The target is the PpiC domain of foldase protein PrsA 1 from Lactobacillus johnsonii.

Target sequence: QPEVTVQHILVSKKSTAEDVIKQLQDGGDFKKLAKKYSTDTATKNDAGKLPAFDSTDSTLDSSFKTAAFKLKTGEITTTPVKTQYGYHVIKMIK

Starting antibody Fv, numbered sequentially along each chain: VH: QVQLVQSGAEVKKPGASVKVSCKAFGYTFTKSAIHWVRQAPGQGLEWVGWIFIYYDKTRYAQKFQGRVTMTRDTSISTAYMELSRLRSDDTAVYYCARSEGMFAPEMDSWGQGTMVTVSS VL: DIQMTQSPSSVSASVGDRVTIACQASQYVSDILNWYQQRPGKAPQLLIYKASTLQSGVPSRFSGSGSGTDFTLTINSLQPEDFATYYCQQAYDLPFTFGGGTKLEIK

Predicted complex (target, then binder):
Amino acid sequence: QPEVTVQHILVSKKSTAEDVIKQLQDGGDFKKLAKKYSTDTATKNDAGKLPAFDSTDSTLDSSFKTAAFKLKTGEITTTPVKTQYGYHVIKMIK
Amino acid sequence: QVQLVQSGAEVKKPGASVKVSCKAFGYTFTKSAIHWVRQAPGQGLEWVGWIFIYYDKTRYAQKFQGRVTMTRDTSISTAYMELSRLRSDDTAVYYCARSEGMFAPEMDSWGQGTMVTVSS
Amino acid sequence: DIQMTQSPSSVSASVGDRVTIACQASQYVSDILNWYQQRPGKAPQLLIYKASTLQSGVPSRFSGSGSGTDFTLTINSLQPEDFATYYCQQAYDLPFTFGGGTKLEIK
Repeated sequence: QPEVTVQHILVSKKSTAEDVIKQLQDGGDFKKLAKKYSTDTATKNDAGKLPAFDSTDSTLDSSFKTAAFKLKTGEITTTPVKTQYGYHVIKMIK
Repeated sequence: QVQLVQSGAEVKKPGASVKVSCKAFGYTFTKSAIHWVRQAPGQGLEWVGWIFIYYDKTRYAQKFQGRVTMTRDTSISTAYMELSRLRSDDTAVYYCARSEGMFAPEMDSWGQGTMVTVSS
Repeated sequence: DIQMTQSPSSVSASVGDRVTIACQASQYVSDILNWYQQRPGKAPQLLIYKASTLQSGVPSRFSGSGSGTDFTLTINSLQPEDFATYYCQQAYDLPFTFGGGTKLEIK
């Protein structure tokens, strides 16, 4: 299973995630938006960058991994990804 | 049920180092982060840092950067905090605490605390 | 660092009373605000996370509210075992920071 590297922004409300997606689609800066909006304290000040993972990583929710693996390099999720922690906006780095 | 059991009290002289252990029971240790929080006698709580067990990744409060090292041994489900160049104002109870996964920072289980006394 | 200011620093109340503790962040913290109870001589215990979600096993007389910078913890029918110090804590930005605590004394 190939490893991927992604950025993400985690927020509490779906509407906030939708707003973040819209701002990204309008050319917004992922790093600035992660710092401004993300509630994932571990990554918000590192442009939302997660450690590399593959499909076997048991610490990540299956919905998160499924959404991440569908992305091509540079793509973002176009709908918020729901986990037990809230709503994620995910960008594939590779 | 989740349980965190810490090593016993320590008395140290200024300039020494201390290493406190925190053994986890009742859950999958690698799916957690372990925080370290201290409380000086009669005072409030102060966050020292955390370690994400699976990734072996740490973040420290700036005031401890350069003096603290957090590690873990997954084979025995144990986290460690080492604080060096001790001084009298490091006297405190040091707690380890668990948070579930990468995205849930709330400290939902706490160890019993380890008193570290720094005196000449 | 985000400063957390709790008020009051101490409160005396009777069994059955309603008690409200305020917590104010110096900066926006979304709803990433936790409340802990610390009984004398014991480790803190999580009461509430994400401002308003009760931790499993916490009695329903505890509730939390707020978002942004202003938060409250409410105990609706104070019980003798609620004698403790209460801390708010933001987990929105590093370093995580706690309020100064509110000591609740039962009359």

All structures and changes in binding described here are computational predictions rather than experimental observations.

## Mutant 1

In the starting design, the first reference, VH Y55 rests against target P51 and hydrogen-bonds to target D57 and T59. What does VH Y55W do?

Predicted affinity is about the same, and the reference stays. Tryptophan keeps the proline contact but loses the hydrogen bonds. This suggests that those bonds contribute little on balance, or that the larger ring makes up for them.

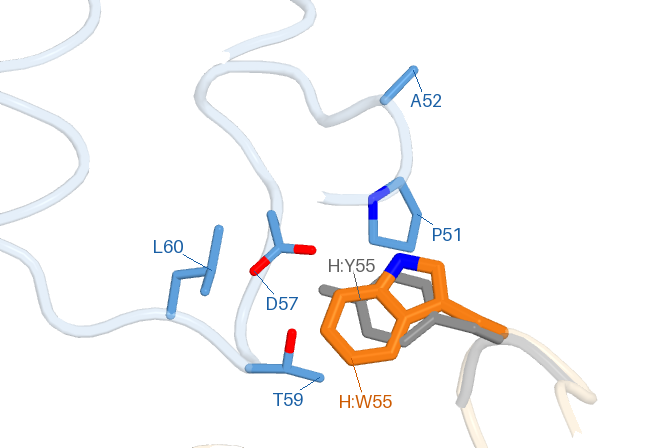
VH Y55W beside target P51, D57 and T59, with the old side chain gray, the new one orange and target residues blue. Here and below, any dashes link polar atoms that lie close in one sampled model; the description keeps to bonds found in a majority of the models.

## Mutant 2

VL Y92 lies against target T39 and K44, hydrogen-bonds to the target K36 backbone, and bonds through its own backbone to target T41 and K44. VL L94 touches target T41. How does VL Y92K + L94H fare?

It is predicted to bind far worse and is dropped. No reliable bound structure emerges. Replacing aromatic and aliphatic surfaces with more polar groups may spoil the packing, but neither mutation can be blamed individually.

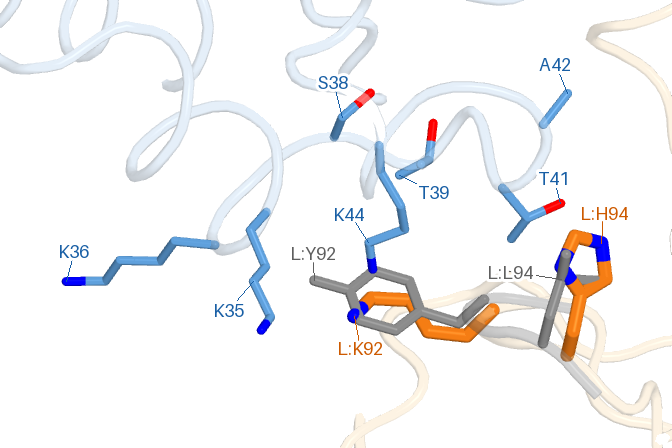
VL Y92K + L94H near target K36, T39, T41 and K44.

## Mutant 3

VH F103 sits among target H8, L10, D40, L50, L60, Y85 and H88, while VH Y55 meets target P51, D57 and T59. What follows from VH Y55E + F103I?

Predicted affinity increases, and this mutant becomes the reference. Isoleucine reaches only target H8, L50 and Y85, and glutamate keeps only target P51. Elsewhere, VH K31 gains a salt bridge to target D57. That charge pair may help, but the sparser contacts at the mutated positions do not explain the gain.

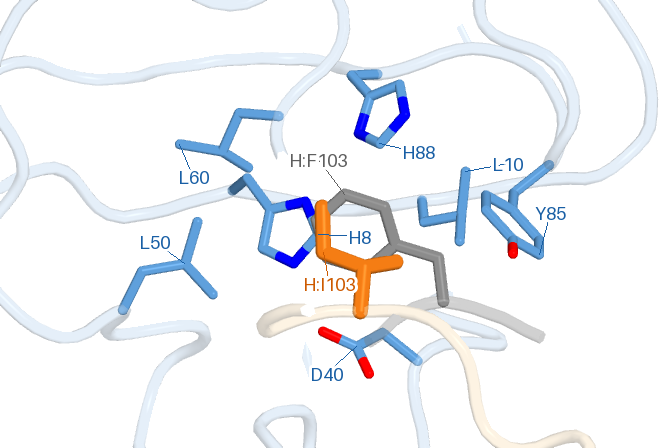
VH F103I among target H8, L10, L50, L60, Y85 and H88.

## Mutant 4

VH E55 now touches target P51, and VH I103 touches target H8, L50 and Y85. VL Y92 rests on target T39, with backbone bonds to target T41 and K44. What happens with VH E55Y + I103F + VL Y92W?

The modelled interaction gets stronger, making this the new reference. The pose shifts, the restored VH residues recover their original contacts, and the VH K31 salt bridge disappears. VL W92 keeps the backbone bonds and spreads across target Y37, S38, T39 and K44.

Only VL Y92W separates this mutant from the start, so it accounts for the predicted gain over that design. The broad indole ring probably covers this stretch of the target more fully than tyrosine can.

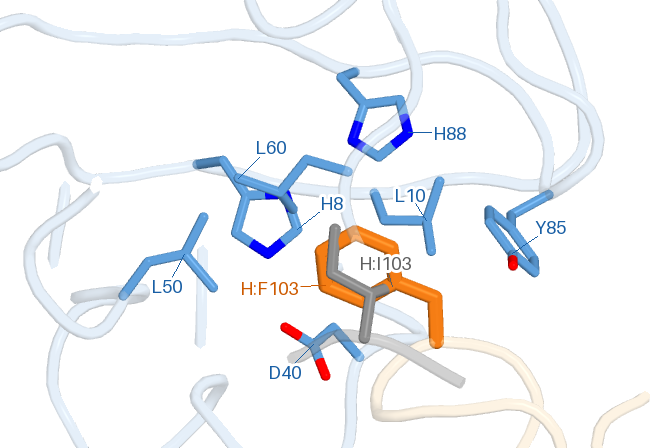
VH I103F among target H8, L10, D40, L50, L60, Y85 and H88.

## Mutant 5

VL D31 only grazes target S12 in the reference. What is the effect of VL D31L?

The mutation is predicted to impair binding and is not kept. Leucine makes equally little contact with the serine, and VL W92 loses its packing against target S38 and K44. A nonpolar side chain may be poorly suited to this polar edge, and may unsettle the tryptophan.

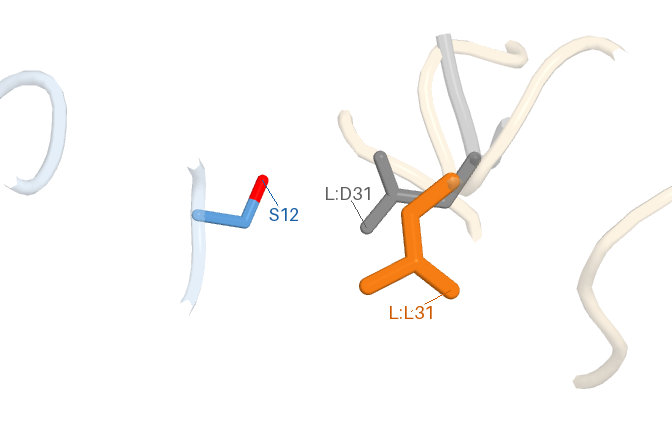
VL D31L beside target S12.

## Mutant 6

VH M102 lies against target A42, L50 and P51. How does VH M102R compare?

It is predicted to bind slightly better and takes over as the reference. Arginine lies along target T59 and L60 instead, and its backbone hydrogen-bonds to target Y85. No salt bridge appears, so the small gain may owe more to reach and backbone placement than to charge pairing.

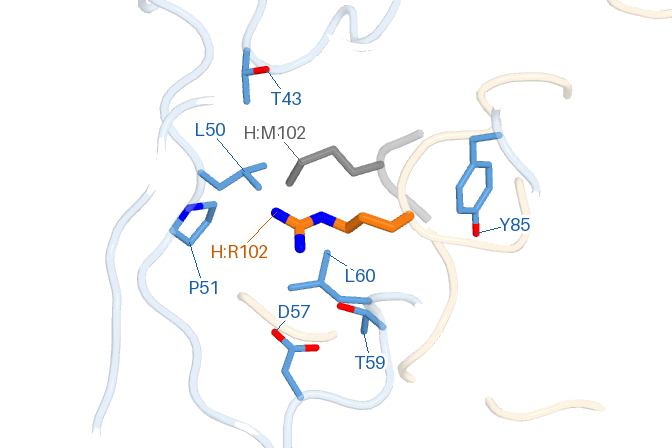
VH M102R with target L50, P51, T59, L60 and Y85.

## Mutant 7

VH D56 and S99 have no lasting contact with the target, and VH G101 just brushes target Y85. What comes of VH D56G + S99Q + G101D?

The modelled interaction is essentially unchanged, so the reference stands. VH D101 presses against target Y85 and hydrogen-bonds to it. VH R102 gains a salt bridge to target D57 but loses its backbone bond to target Y85, and VH F103 parts from target L50. The gains and losses plausibly cancel.

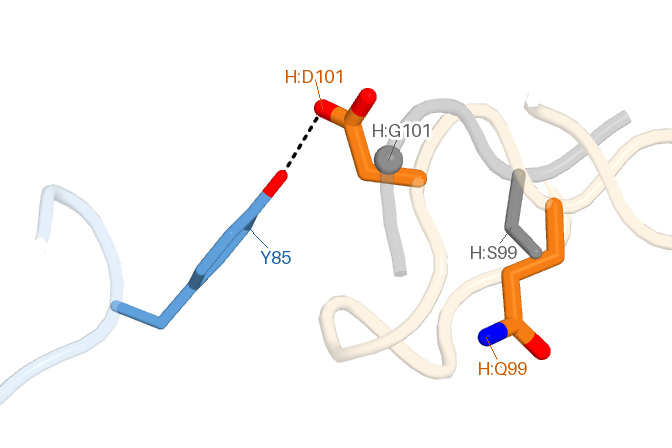
VH G101D + S99Q near target Y85.

## Mutant 8

VH A104 touches target Y85, VL W92 covers target S38, T39 and K44, and VL D93 hydrogen-bonds to target N45. What does VH A104F + VL W92K + D93T do?

Predicted affinity decreases sharply, and the mutant is set aside. Its placement on the target is too uncertain to give contacts. As in mutant 2, lysine replaces an aromatic ring at VL 92. Losing the ring is a plausible cause, although other mutations accompany it both times.

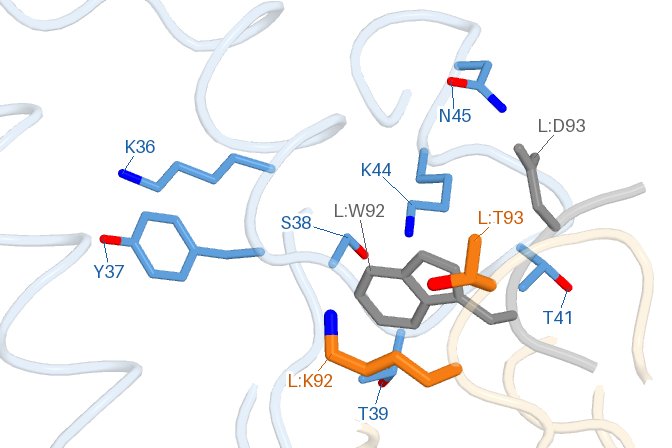
VL W92K + D93T near target S38, T39, K44 and N45.

## Mutant 9

VH R102 contacts target T59, L60 and Y85, VH A104 meets target Y85, and VL W92 spans target S38, T39 and K44. Where does VH R102M + A104F + VL W92F lead?

The modelled interaction gets much weaker, and the reference is retained. Methionine touches target L50, P51 and L60, and VH F104 still meets target Y85. VL F92 makes backbone bonds to target T41 and K44 but packs only against target T39, while VL D93 loses its bond to target N45. Reduced coverage at VL 92 and extra bulk at VH 104 could both contribute.

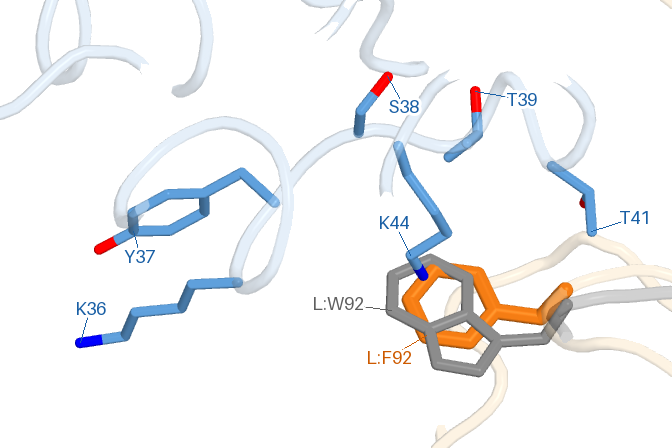
VL W92F beside target S38, T39, T41 and K44.

## Mutant 10

The same positions change again: VH R102 by target T59 and L60, VH A104 by target Y85, and VL W92 by target S38, T39 and K44. What about VH R102M + A104S + VL W92Y?

This mutant is predicted to bind far worse and is discarded. Methionine returns to target L50 and P51, serine touches target Y85, and tyrosine reaches target T39, T41 and K44 but not S38. The sequence is simply the start plus VH A104S. Undoing the earlier gains could therefore explain the drop, leaving the serine's own effect unknown.

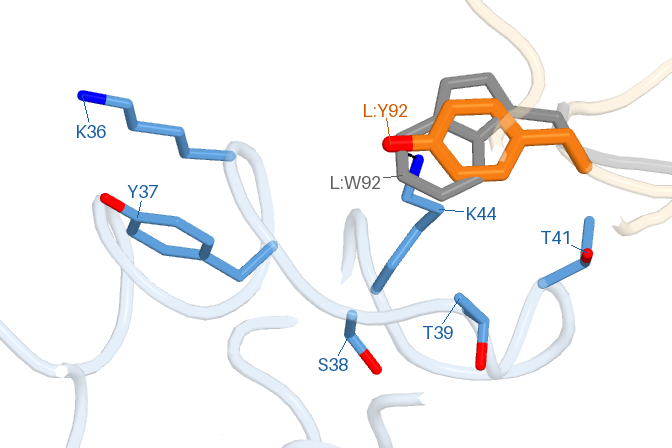
VL W92Y beside target S38, T39, T41 and K44.

## Mutant 11

VH R102 runs along target T59 and L60, with a backbone bond to target Y85. What does VH R102S change?

Predicted affinity decreases slightly, so arginine stays. Serine gives up those contacts but hydrogen-bonds to target D40. VH E100 gains a bond to target Y85, while VL D93 loses its bond to target N45. Alternative contacts may explain why methionine, arginine and serine differ only modestly here.

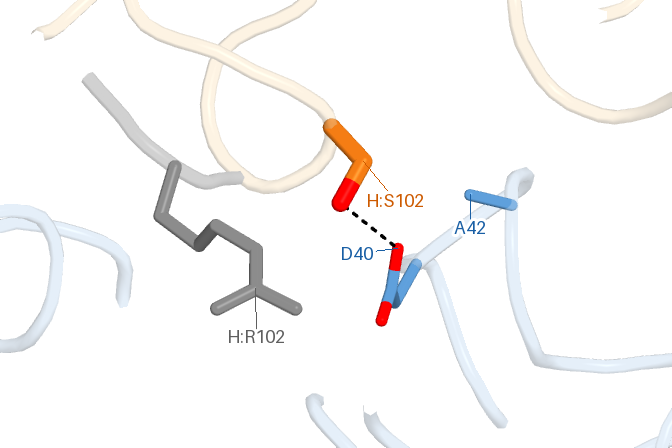
VH R102S near target D40 and A42, with the old binder laid onto the new pose.

## Mutant 12

VH G101 makes only glancing contact with target Y85. What does VH G101D do on its own?

It is predicted to impair binding, and glycine is kept. Aspartate gains packing and a hydrogen bond with target Y85, but VH R102 loses its backbone bond to that residue and its contact with target T59. Glycine may permit a loop shape that aspartate disfavors. The accompanying mutations in mutant 7 apparently offset this cost.

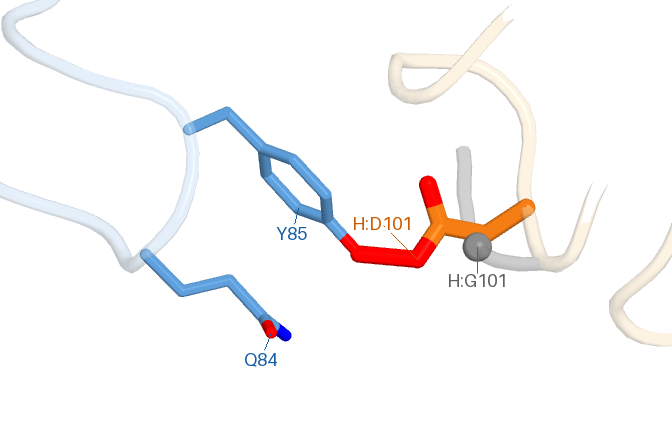
VH G101D beside target Q84 and Y85.

## Mutant 13

VH F103 occupies the target pocket that includes H8, L10, L50, L60 and Y85. VL D31 skims target S12, and VL L94 rests on target T41. How does VH F103L + VL D31R + L94S fare?

The modelled interaction gets far weaker, and nothing is carried forward. There is no dependable structure to show why. Lost packing around target T41 or in the pocket is possible, though mutant 3 shows that an aliphatic residue at VH 103 can be accommodated in another setting.

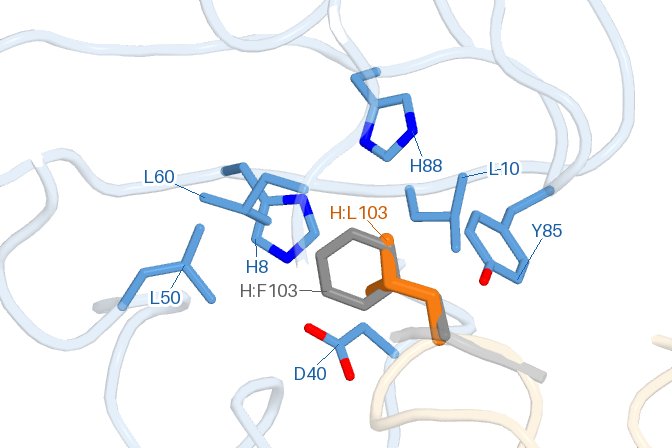
VH F103L among target H8, L10, L50, L60, Y85 and H88.

## Mutant 14

VH T30 scarcely reaches target T59, VH A104 touches target Y85, and VL L94 meets target T41. What results from VH T30Y + A104L + VL L94S?

Predicted affinity decreases greatly, and the reference holds. The new tyrosine hydrogen-bonds to target S58 and lies against target T59, and leucine keeps contact with target Y85. However, VL S94 lets go of target T41, VH W50 leaves target A42, and VH R102 loses its bond to target Y85. New contacts at the edge apparently cannot repay these losses, though no single mutation is isolated.

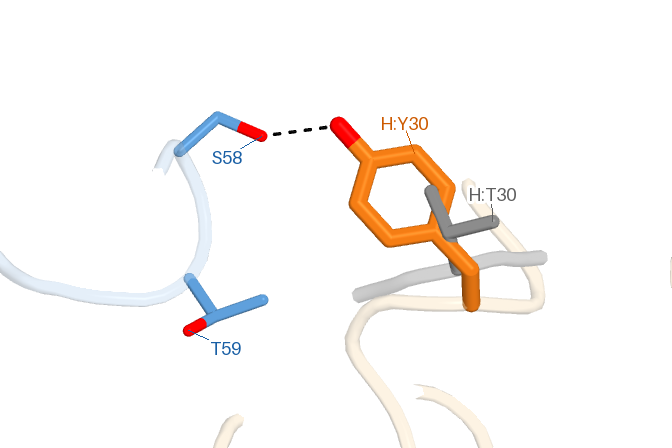
VH T30Y beside target S58 and T59.

## Mutant 15

VH R59 hydrogen-bonds to the backbone of target A42. What is the effect of VH R59T?

The mutant is predicted to bind about as well, and the reference is unchanged. Threonine makes no persistent target contact, which suggests that the arginine's bond adds little, perhaps because water can replace it.

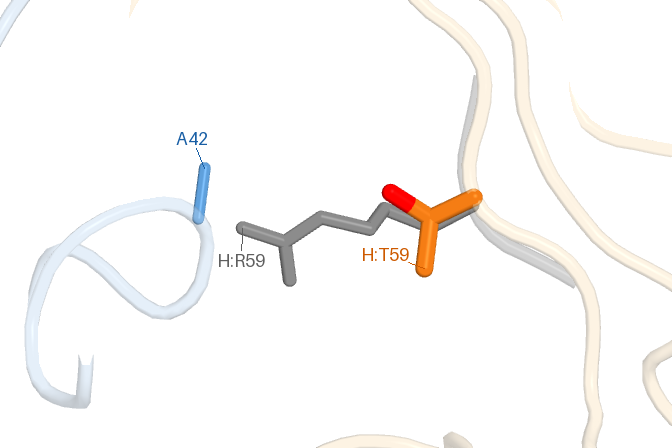
VH R59T near target A42.

## What the predictions favor

The best design overall is mutant 6, which carries VH M102R + VL Y92W and is predicted to bind far better than the start.

Final sequence: VH: QVQLVQSGAEVKKPGASVKVSCKAFGYTFTKSAIHWVRQAPGQGLEWVGWIFIYYDKTRYAQKFQGRVTMTRDTSISTAYMELSRLRSDDTAVYYCARSEGRFAPEMDSWGQGTMVTVSS VL: DIQMTQSPSSVSASVGDRVTIACQASQYVSDILNWYQQRPGKAPQLLIYKASTLQSGVPSRFSGSGSGTDFTLTINSLQPEDFATYYCQQAWDLPFTFGGGTKLEIK

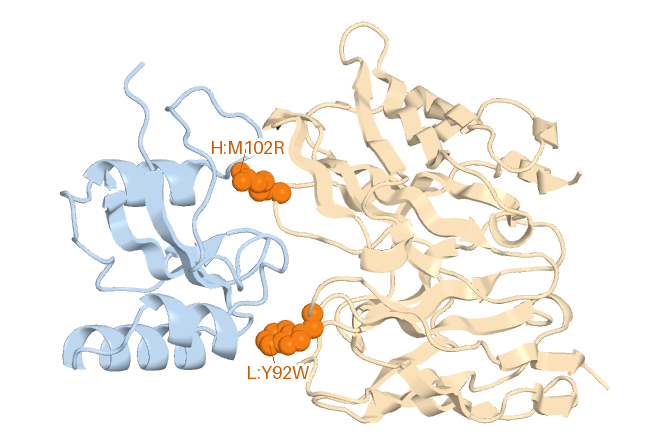
The final complex, with the target pale blue, the binder pale orange and the side chains from VH M102R + VL Y92W as orange spheres.

The predictions most clearly favor tryptophan at VL 92, laid across target S38, T39 and K44. Nearby, the best design keeps nonpolar VL L94 and F96 against target T41, and VL D93 bonded to target N45.

In VH, they favor a hydrophobic residue at 103 for the pocket around target H8, L50 and Y85, with phenylalanine giving the broadest contact. Aromatic VH W50, F52, Y54 and Y55 cover target A42, P51, D57 and T59, although VH 55 tolerates change. Arginine has a slight predicted edge at VH 102, and glycine is preferred to aspartate at VH 101.

The predictions argue against VL D31L and against VH G101D alone. They also suggest caution with lysine at VL 92, polar residues at VL 94 and anything larger than alanine at VH 104, though these appear only alongside other mutations. An added hydrogen bond does not ensure higher predicted affinity, especially when neighboring contacts are lost.